Target, an HNH endonuclease from Caudoviricetes: MFKNCCMCKTDLPVSSFKTNKRKKDGYQSQCIQCQKAYRKSHYEKNKQKYIDKAKVWNDKFLDWWKDFKSELSCTNCGEDHPAVLDFHHTDPLEKDSEVSYLVSTGNKAKILAEIEKCVVLCSNCHRTHHYNERLMRV

Starting design, a 71-residue minibinder: GEGKMSKKIKKKLEKMAKKFEENFGNGEMVELVMEFFQTLGKEGEDEEEQEEALEMLKELMKEIEKMMKKN

Backbone model:
């Protein structure tokens, strides 16, 4: 037994339709595949709205991070270009995470808490510090 | 069940939300993701439709994670 789908206009077996006791023929007017396509299209349109909201939030977070970093300088030499500043943990036993990883999470509170465990060093001073630490090991 | 989230689906949702919160510890981002699911879950009538909603939520979470990993 066949029924025409009101959406795709295809004659399909009644097995292609969900049952519906409120309908005269006992079947829904749209086939299962058309219902799935409609729900998927609705999800995709609705999903894009939330992706856009997340992007707006993330852009604001990155503006905050840029402004925060612009006020930092190397504690050893005063270098202040944000591209070359590192966060060095003074006590490795207190380290919970890399600051760079926390930035990828957008968690301001965790970023600030982790930075309190660090000293700011430019790349040159940081590499020199690391080299000098190795020289002090026996 | 009809108009209700199955125990299986609810458990999957809770696991996904917990993992997302642990990675992105941001109440506004978590609220955004949960708001999206609420728009899908209230319209799902059977378990198959609820599984489809979970897959769409999973896709949204992946897009957000991908976007933020570029930070």
């Amino acid at each position: 037994m066949f029924k025409n789908c009101c959406m795709c206009k295809t004659d399909l077996p009644v097995s292609s339709f969900k049952t519906n006791k409120r309908k005269k023929d006992g079947y829904q007017s749209q086939c299962i595949q058309c219902q799935k396509a409609y729900r998927k299209s609705h999800y995709e349109k609705n999903k894009q709205k939330y992706i856009d909201k997340a992007k707006v939030w993330n852009d604001k977070f990155l503006d905050w991070w840029k402004d925060f970093k612009s006020e930092l300088s190397c504690t050893n030499c005063g270098e202040d270009h944000p591209a070359v500043l590192d966060f060095h943990h003074t006590d490795p036993l207190e380290k919970d995470s890399e600051v760079s990883y926390l930035v990828s999470t957008g968690n301001k509170a965790k970023i600030l808490a982790e930075i309190e465990k660090c000293v700011v060093l430019c790349s040159n001073c940081h590499r020199t510090h690391h080299y000098n630490e190795r020289l002090m090991r026996v | 069940g009809e108009g209700k989230m199955s125990k299986k689906i609810k458990k999957k949702l809770e696991k996904m939300a917990k993992k997302f919160e642990e990675n992105f510890g941001n109440g506004e981002m978590v609220e955004l993701v949960m708001e999206f699911f609420q728009t899908l879950g209230k319209e799902g009538e059977d378990e198959e439709e609820q599984e489809e909603a979970l897959e769409m939520l999973k896709e949204l979470m992946k897009e957000i994670e991908k976007m933020m990993k570029k930070n």

The site centers on a helical stretch of the target, where Tyr43, Tyr50, Ile51, Ala54 and Trp57 offer a largely nonpolar surface to binder helices 2 and 3. Basic target residues Lys18, Lys36 and Arg39 lie at one end, and target Asn58, Leu62, Val103 and Thr105 at the other. Below, residues not labeled as the target's belong to the binder.

All structures and binding changes come from a prediction model's assessment of each variant, not from measurement.

## Mutant 1

The pair p.Glu35Arg/p.Glu48Lys is computed to be neutral against the starting design, which remains the incumbent. The charge reversals remove Glu35's hydrogen bond to target Tyr50 and Glu48's salt bridge to target Lys36. Both seem dispensable, although new contacts, including Glu45 with target Arg39, may compensate.

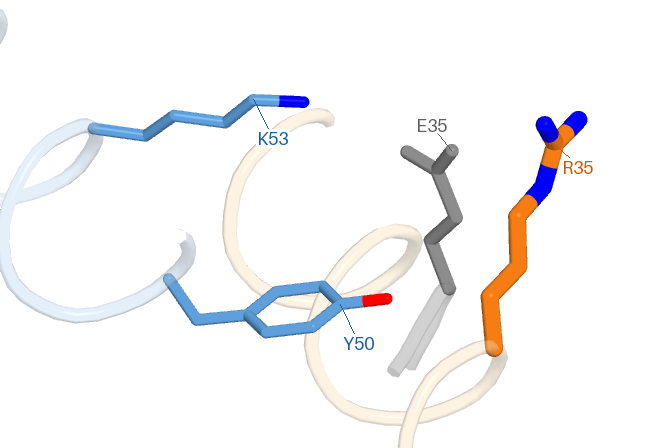
Substitution p.Glu35Arg, old side chain gray and new orange, with target Tyr50 and Lys53 in blue. In every panel, a dashed line is a polar contact in that particular model; the description keeps to bonds found in a majority of the models.

## Mutant 2

Introducing p.Asn23Gln/p.Glu35Trp/p.Asn71Trp is computed to be strongly unfavorable. Trp35 lies against target His42, Asn46 and Tyr50, but terminal Trp71 loses asparagine's hydrogen bond to target Asn58. The binder shifts, and Asn26 and Met29 leave target Trp57. No single substitution can be blamed.

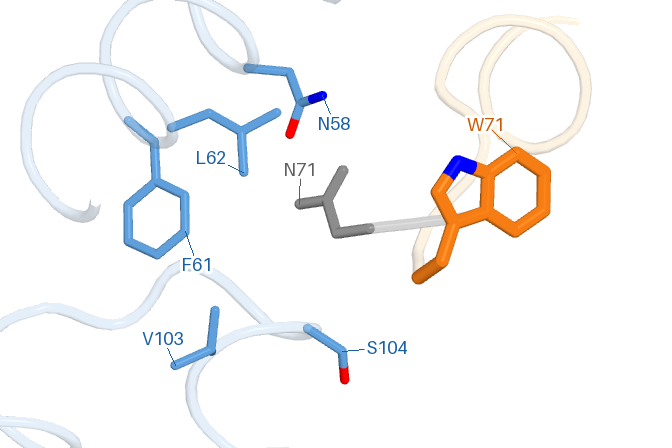
Substitution p.Asn71Trp with target Asn58, Leu62 and Val103.

## Mutant 3

For p.Glu52Asp/p.Ala53Leu/p.Met67Gly, the computed effect is strongly unfavorable. The binder cannot be placed reliably, so its new contacts are unknown. Met67 had rested on target Ala54 and Lys55; glycine removes that side chain and may loosen helix 3. Shortening Glu52 could also disrupt its salt bridge to target Arg39.

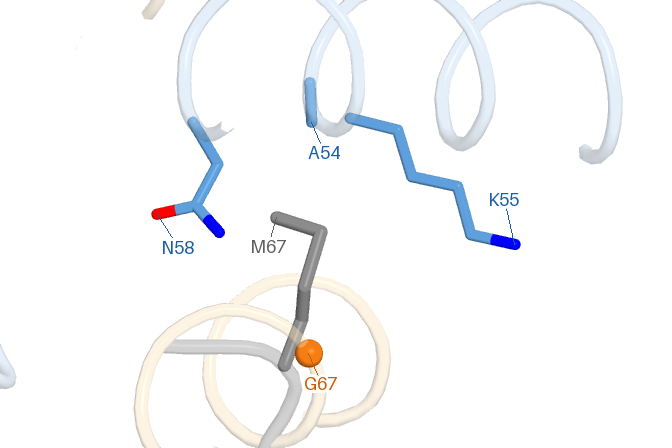
Substitution p.Met67Gly with target Ala54, Lys55 and Asn58.

## Mutant 4

Together, p.Leu32Val/p.Leu60Glu are computed to be highly unfavorable. Again, no dependable binding arrangement emerges. Both leucines had contacted target Tyr50, with Leu60 also meeting target Ile51. Shrinking one and charging the other plausibly disrupts the hydrophobic center of the interface.

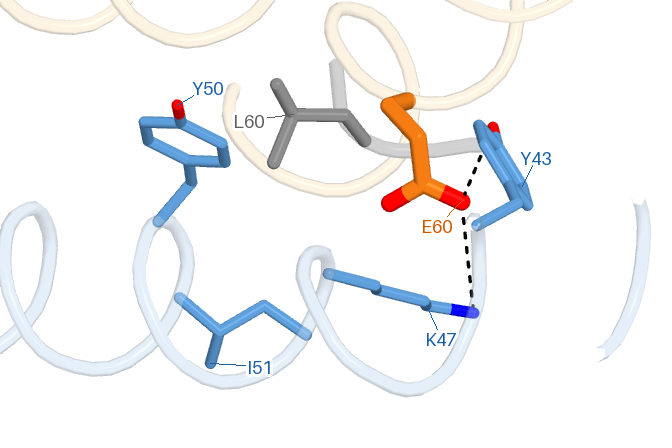
Substitution p.Leu60Glu with target Lys47, Tyr50 and Ile51.

## Mutant 5

With p.Glu35Lys/p.Glu43Leu, the computed change is neutral. In helix 2, Lys35 only grazes target Tyr50, again suggesting that Glu35's hydrogen bond is expendable. Leu43, like the glutamate before it, finds no lasting partner.

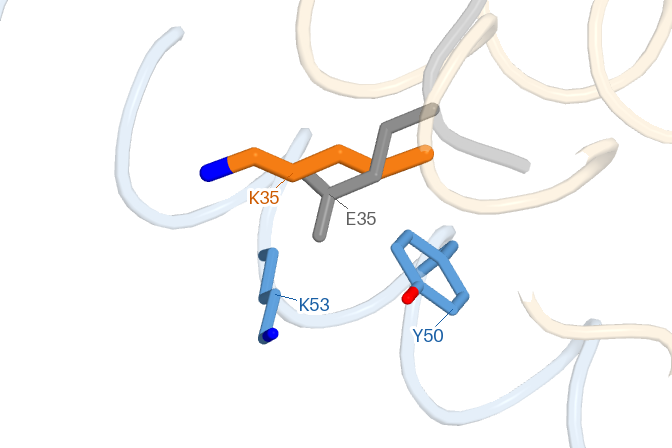
Substitution p.Glu35Lys with target Tyr50 and Lys53.

## Mutant 6

The helix 3 pair p.Leu60Met/p.Glu63Phe is computed to be neutral. Met60 keeps leucine's contacts with target Lys47, Tyr50 and Ile51, while Phe63 retains target Ile51 and adds target Lys47. Position 60 appears to accept another hydrophobic side chain.

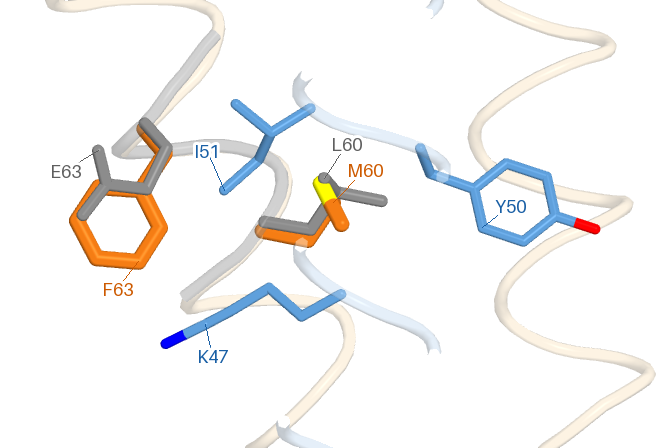
Substitutions p.Leu60Met/p.Glu63Phe with target Lys47, Tyr50 and Ile51.

## Mutant 7

Making p.Glu63Leu/p.Met67Leu is computed to change little. Leu63 still meets target Ile51, and Leu67 preserves methionine's packing on target Ala54 and Lys55. Elsewhere, Met56 gains contacts while Glu28 leaves target Trp57, possibly an even trade.

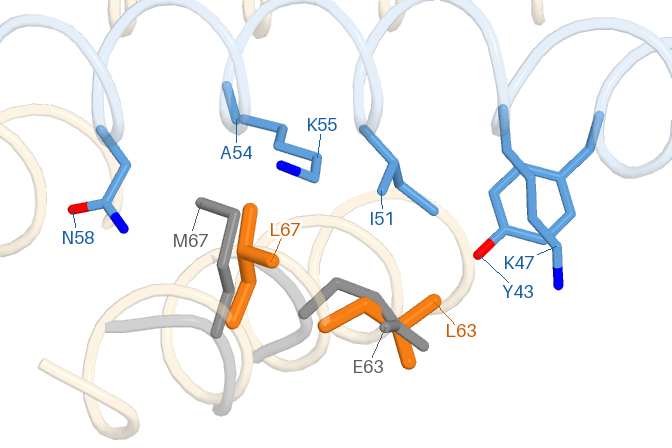
Substitutions p.Glu63Leu/p.Met67Leu with target Ile51, Ala54 and Lys55.

## Mutant 8

The combination p.Glu63Asp/p.Asn71Phe is computed to be unfavorable. Asp63 gains a salt bridge to target Lys47, but Phe71 keeps only target Leu62, losing target Val103 and the hydrogen bond to target Asn58. A phenyl ring cannot bond as an amide does, which may explain the decline.

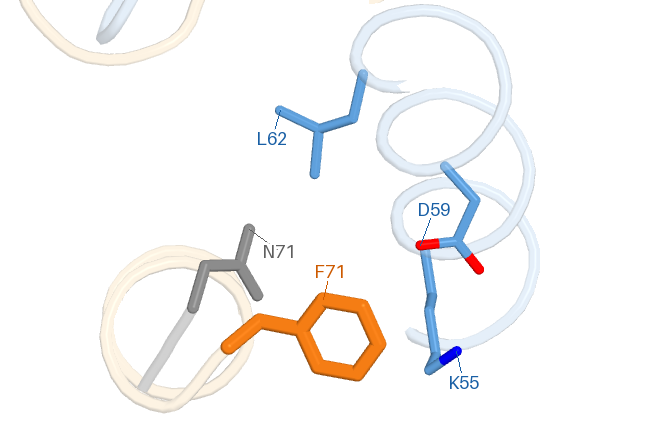
Substitution p.Asn71Phe with target Lys55, Asp59 and Leu62, the old binder overlaid on the new pose.

## Mutant 9

For p.Asn26Ser/p.Met29Tyr, the result is computed to be unfavorable. Local contacts do not explain it: Ser26, in a loop, adds a hydrogen bond to target Trp57, and Tyr29 retains target Ala54 and Trp57. Glu35 and Glu48 lose polar contacts, but mutant 1 tolerates those losses.

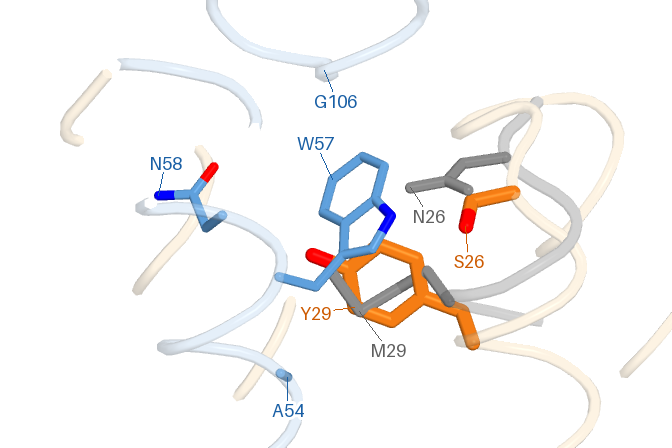
Substitutions p.Asn26Ser/p.Met29Tyr with target Ala54 and Trp57.

## Mutant 10

Combining p.Phe36Trp/p.Glu49Pro is computed to be unfavorable. Trp36 keeps target Tyr50 but exchanges target Asn46 and Lys47 for target Tyr43. Pro49 forfeits a salt bridge to target Lys18. Either the larger ring or the rigid, uncharged proline could be responsible.

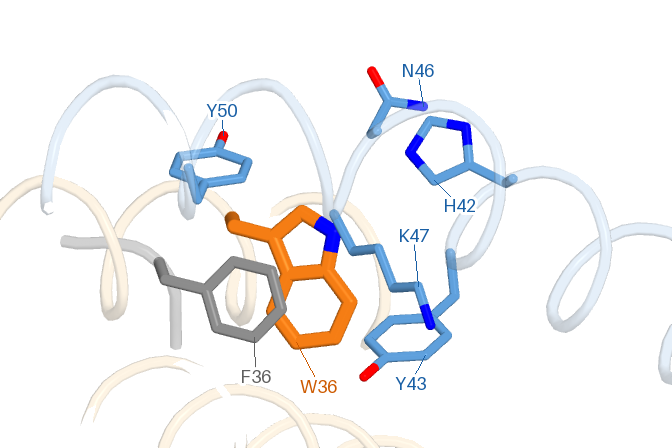
Substitution p.Phe36Trp with target Tyr43, Asn46, Lys47 and Tyr50.

## Mutant 11

The computed effect of p.Thr39Asp/p.Met56Gln is neutral. Asp39 gains a hydrogen bond to target Tyr50 as Glu35 loses its own. Gln56, similar in length to methionine, stays against target Tyr43 and adds a backbone hydrogen bond. New polar contacts need not improve a design.

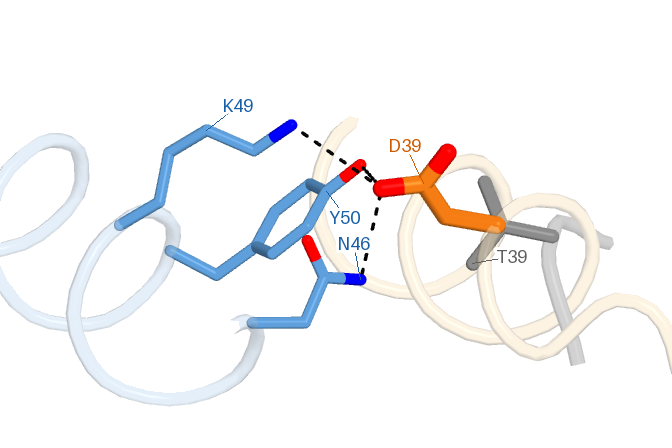
Substitution p.Thr39Asp with target Asn46, Lys49 and Tyr50.

## Mutant 12

With p.Glu59Ala/p.Met67Leu, binding is computed to be essentially unchanged. Ala59 removes both a like-charge encounter with target Glu44 and a salt bridge to target Lys47, effects that may cancel. Leu67 keeps target Lys55 but here loses target Ala54.

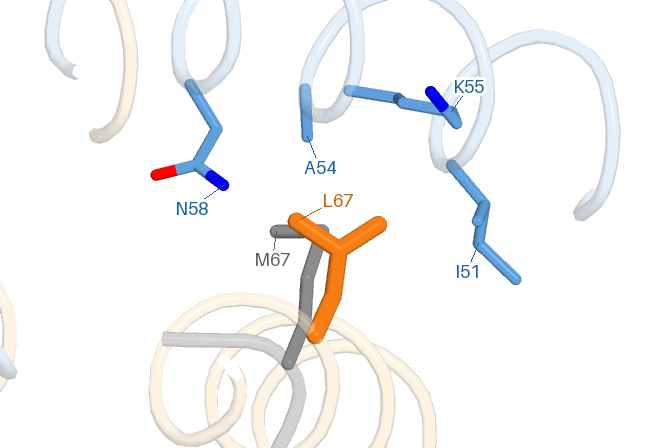
Substitution p.Met67Leu with target Ala54 and Lys55.

## Mutant 13

The pair p.Glu35Leu/p.Ala53Leu is computed to be unfavorable. Leu35 lies against target Tyr50 and Lys53, and Leu53 reaches target Arg39. However, Met29 and Leu32 both lose target Ala54, suggesting that the added packing comes at the expense of the existing fit.

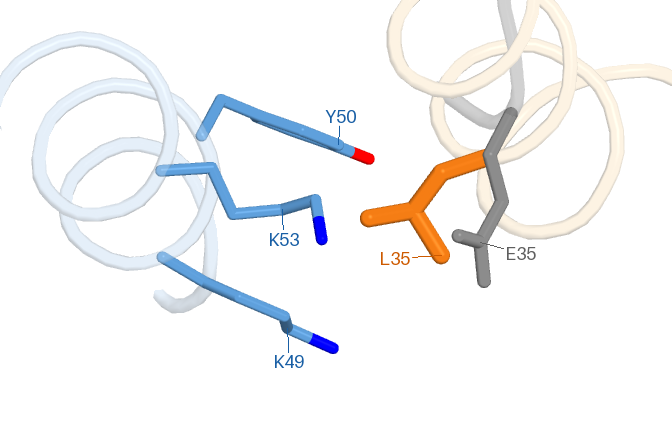
Substitution p.Glu35Leu with target Lys49, Tyr50 and Lys53, the old binder overlaid on the new pose.

## Mutant 14

In helix 2, p.Leu32Arg/p.Leu40Glu is computed to be unfavorable. Arg32 abandons leucine's packing on target Tyr50, Lys53 and Ala54 and brings a positive charge near that lysine. Glu40 trades packing on target Tyr43 for a hydrogen bond to target His42. Lost nonpolar contact and repulsion are both plausible costs.

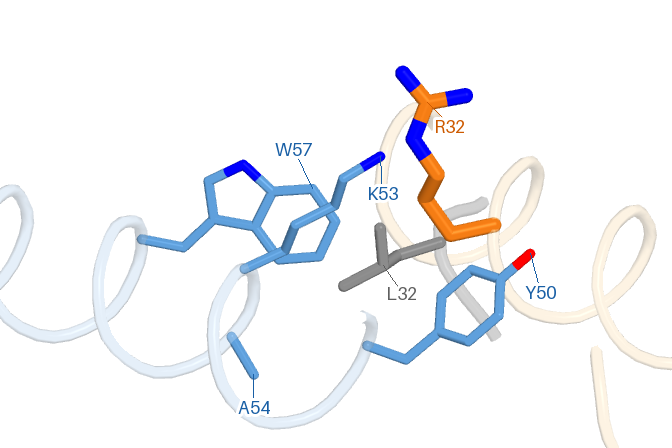
Substitution p.Leu32Arg with target Tyr50, Lys53 and Ala54.

## Mutant 15

For p.Leu40Ala/p.Glu63Asp/p.Asn71Asp, the computed outcome is unfavorable. Ala40 still touches target Tyr43 and Asp63 pairs with target Lys47, but Asp71 holds no persistent contact. Aspartate resembles asparagine in shape yet lacks its hydrogen bond donor, hinting that the amide matters, though the other substitutions may contribute.

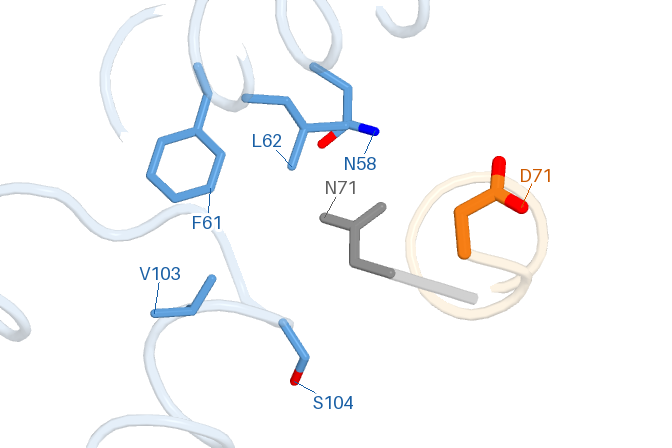
Substitution p.Asn71Asp with target Asn58, Leu62 and Val103.

## Mutant 16

Introducing p.Asn23Glu/p.Thr39Glu/p.Leu60Phe is computed to be favorable, and this mutant becomes the incumbent. Where Asn23 and Thr39 only brushed the surface, Glu23 hydrogen bonds to target Tyr101, with backbone bonds to target Thr105 and Asn107, and Glu39 engages target His42 and Asn46. Phe60 sets its ring against target Tyr50 and Ile51. Longer polar reach and aromatic packing may both help, but cannot be separated.

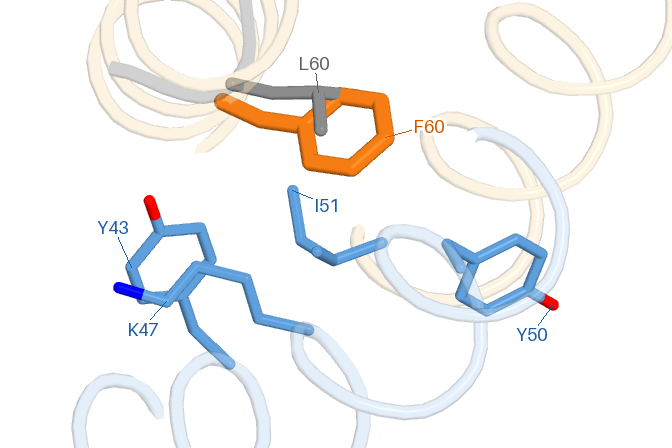
Substitution p.Leu60Phe with target Tyr50 and Ile51.

## Mutant 17

Added to that incumbent, p.Ala17Leu/p.Glu43Val is computed to be favorable and is carried forward. Unlike glutamate, Val43 nestles against target Tyr38, Arg39 and His42. Leucine made no such contact in mutant 5, so valine's shape or the new background may matter. Leu17, in helix 1, has no regular target partner but could help the binder's own packing.

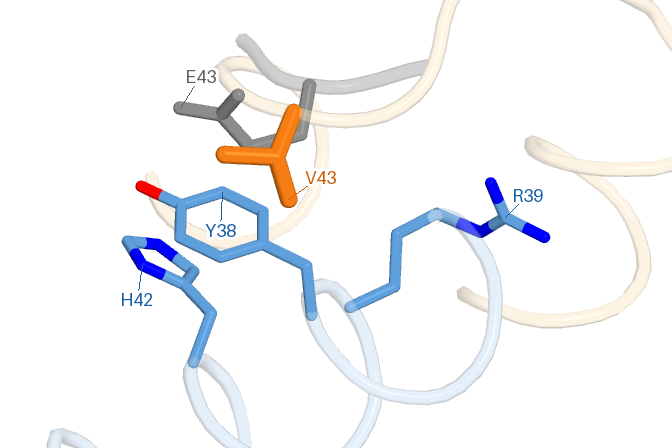
Substitution p.Glu43Val with target Tyr38, Arg39 and His42.

## Mutant 18

The pair p.Phe24His/p.Lys69Arg is computed to be favorable, and both join the incumbent. His24 preserves ring packing on target Thr105 and adds a hydrogen bond to that residue's backbone, which phenylalanine's ring cannot make. This seems the likelier contributor, since Arg69, like lysine, only skims target Ser104, but neither is tested alone.

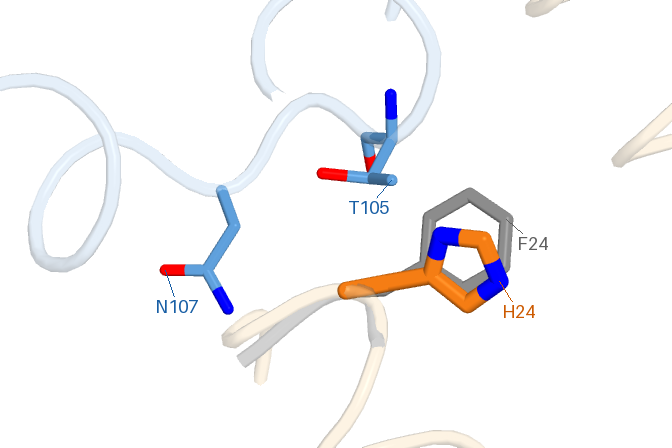
Substitution p.Phe24His with target Thr105 and Asn107.

## The resulting design

Mutant 18 is the overall best, computed to be far more favorable than the start. It carries p.Ala17Leu/p.Asn23Glu/p.Phe24His/p.Thr39Glu/p.Glu43Val/p.Leu60Phe/p.Lys69Arg.

Final sequence: GEGKMSKKIKKKLEKMLKKFEEEHGNGEMVELVMEFFQELGKVGEDEEEQEEALEMLKEFMKEIEKMMRKN

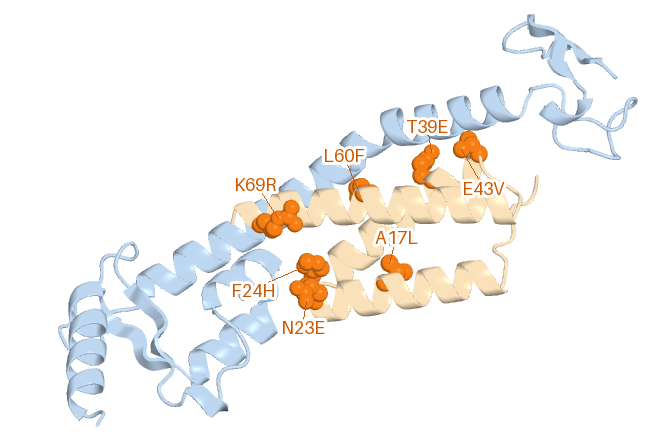
The final complex, with the target pale blue, the binder pale orange and side chains differing from the start as orange spheres.

## What this target wants

The predictions favor a hydrophobic center: Met29, Leu32, Phe36, Leu40, Phe60 and methionine or leucine at position 67, covering the target's surface from Tyr43 to Trp57. Beside it, acidic Asp46, Glu49 and Glu52 complement target Lys18 and Arg39.

The predicted gains, all from grouped substitutions, mostly extend the edges. They favor Glu23 and His24 hydrogen bonding around target Tyr101, Thr105 and Asn107, with Glu39 and compact, nonpolar Val43 near target His42. Asn71 is best kept for target Asn58, since every mutant replacing it fares worse.

The same results caution against charge at positions 32 and 60, glycine at 67, proline at 49 and added bulk at 29, 36 or 53, though none is tested in isolation. Overall, the predictions favor new peripheral contacts that leave the central packing intact.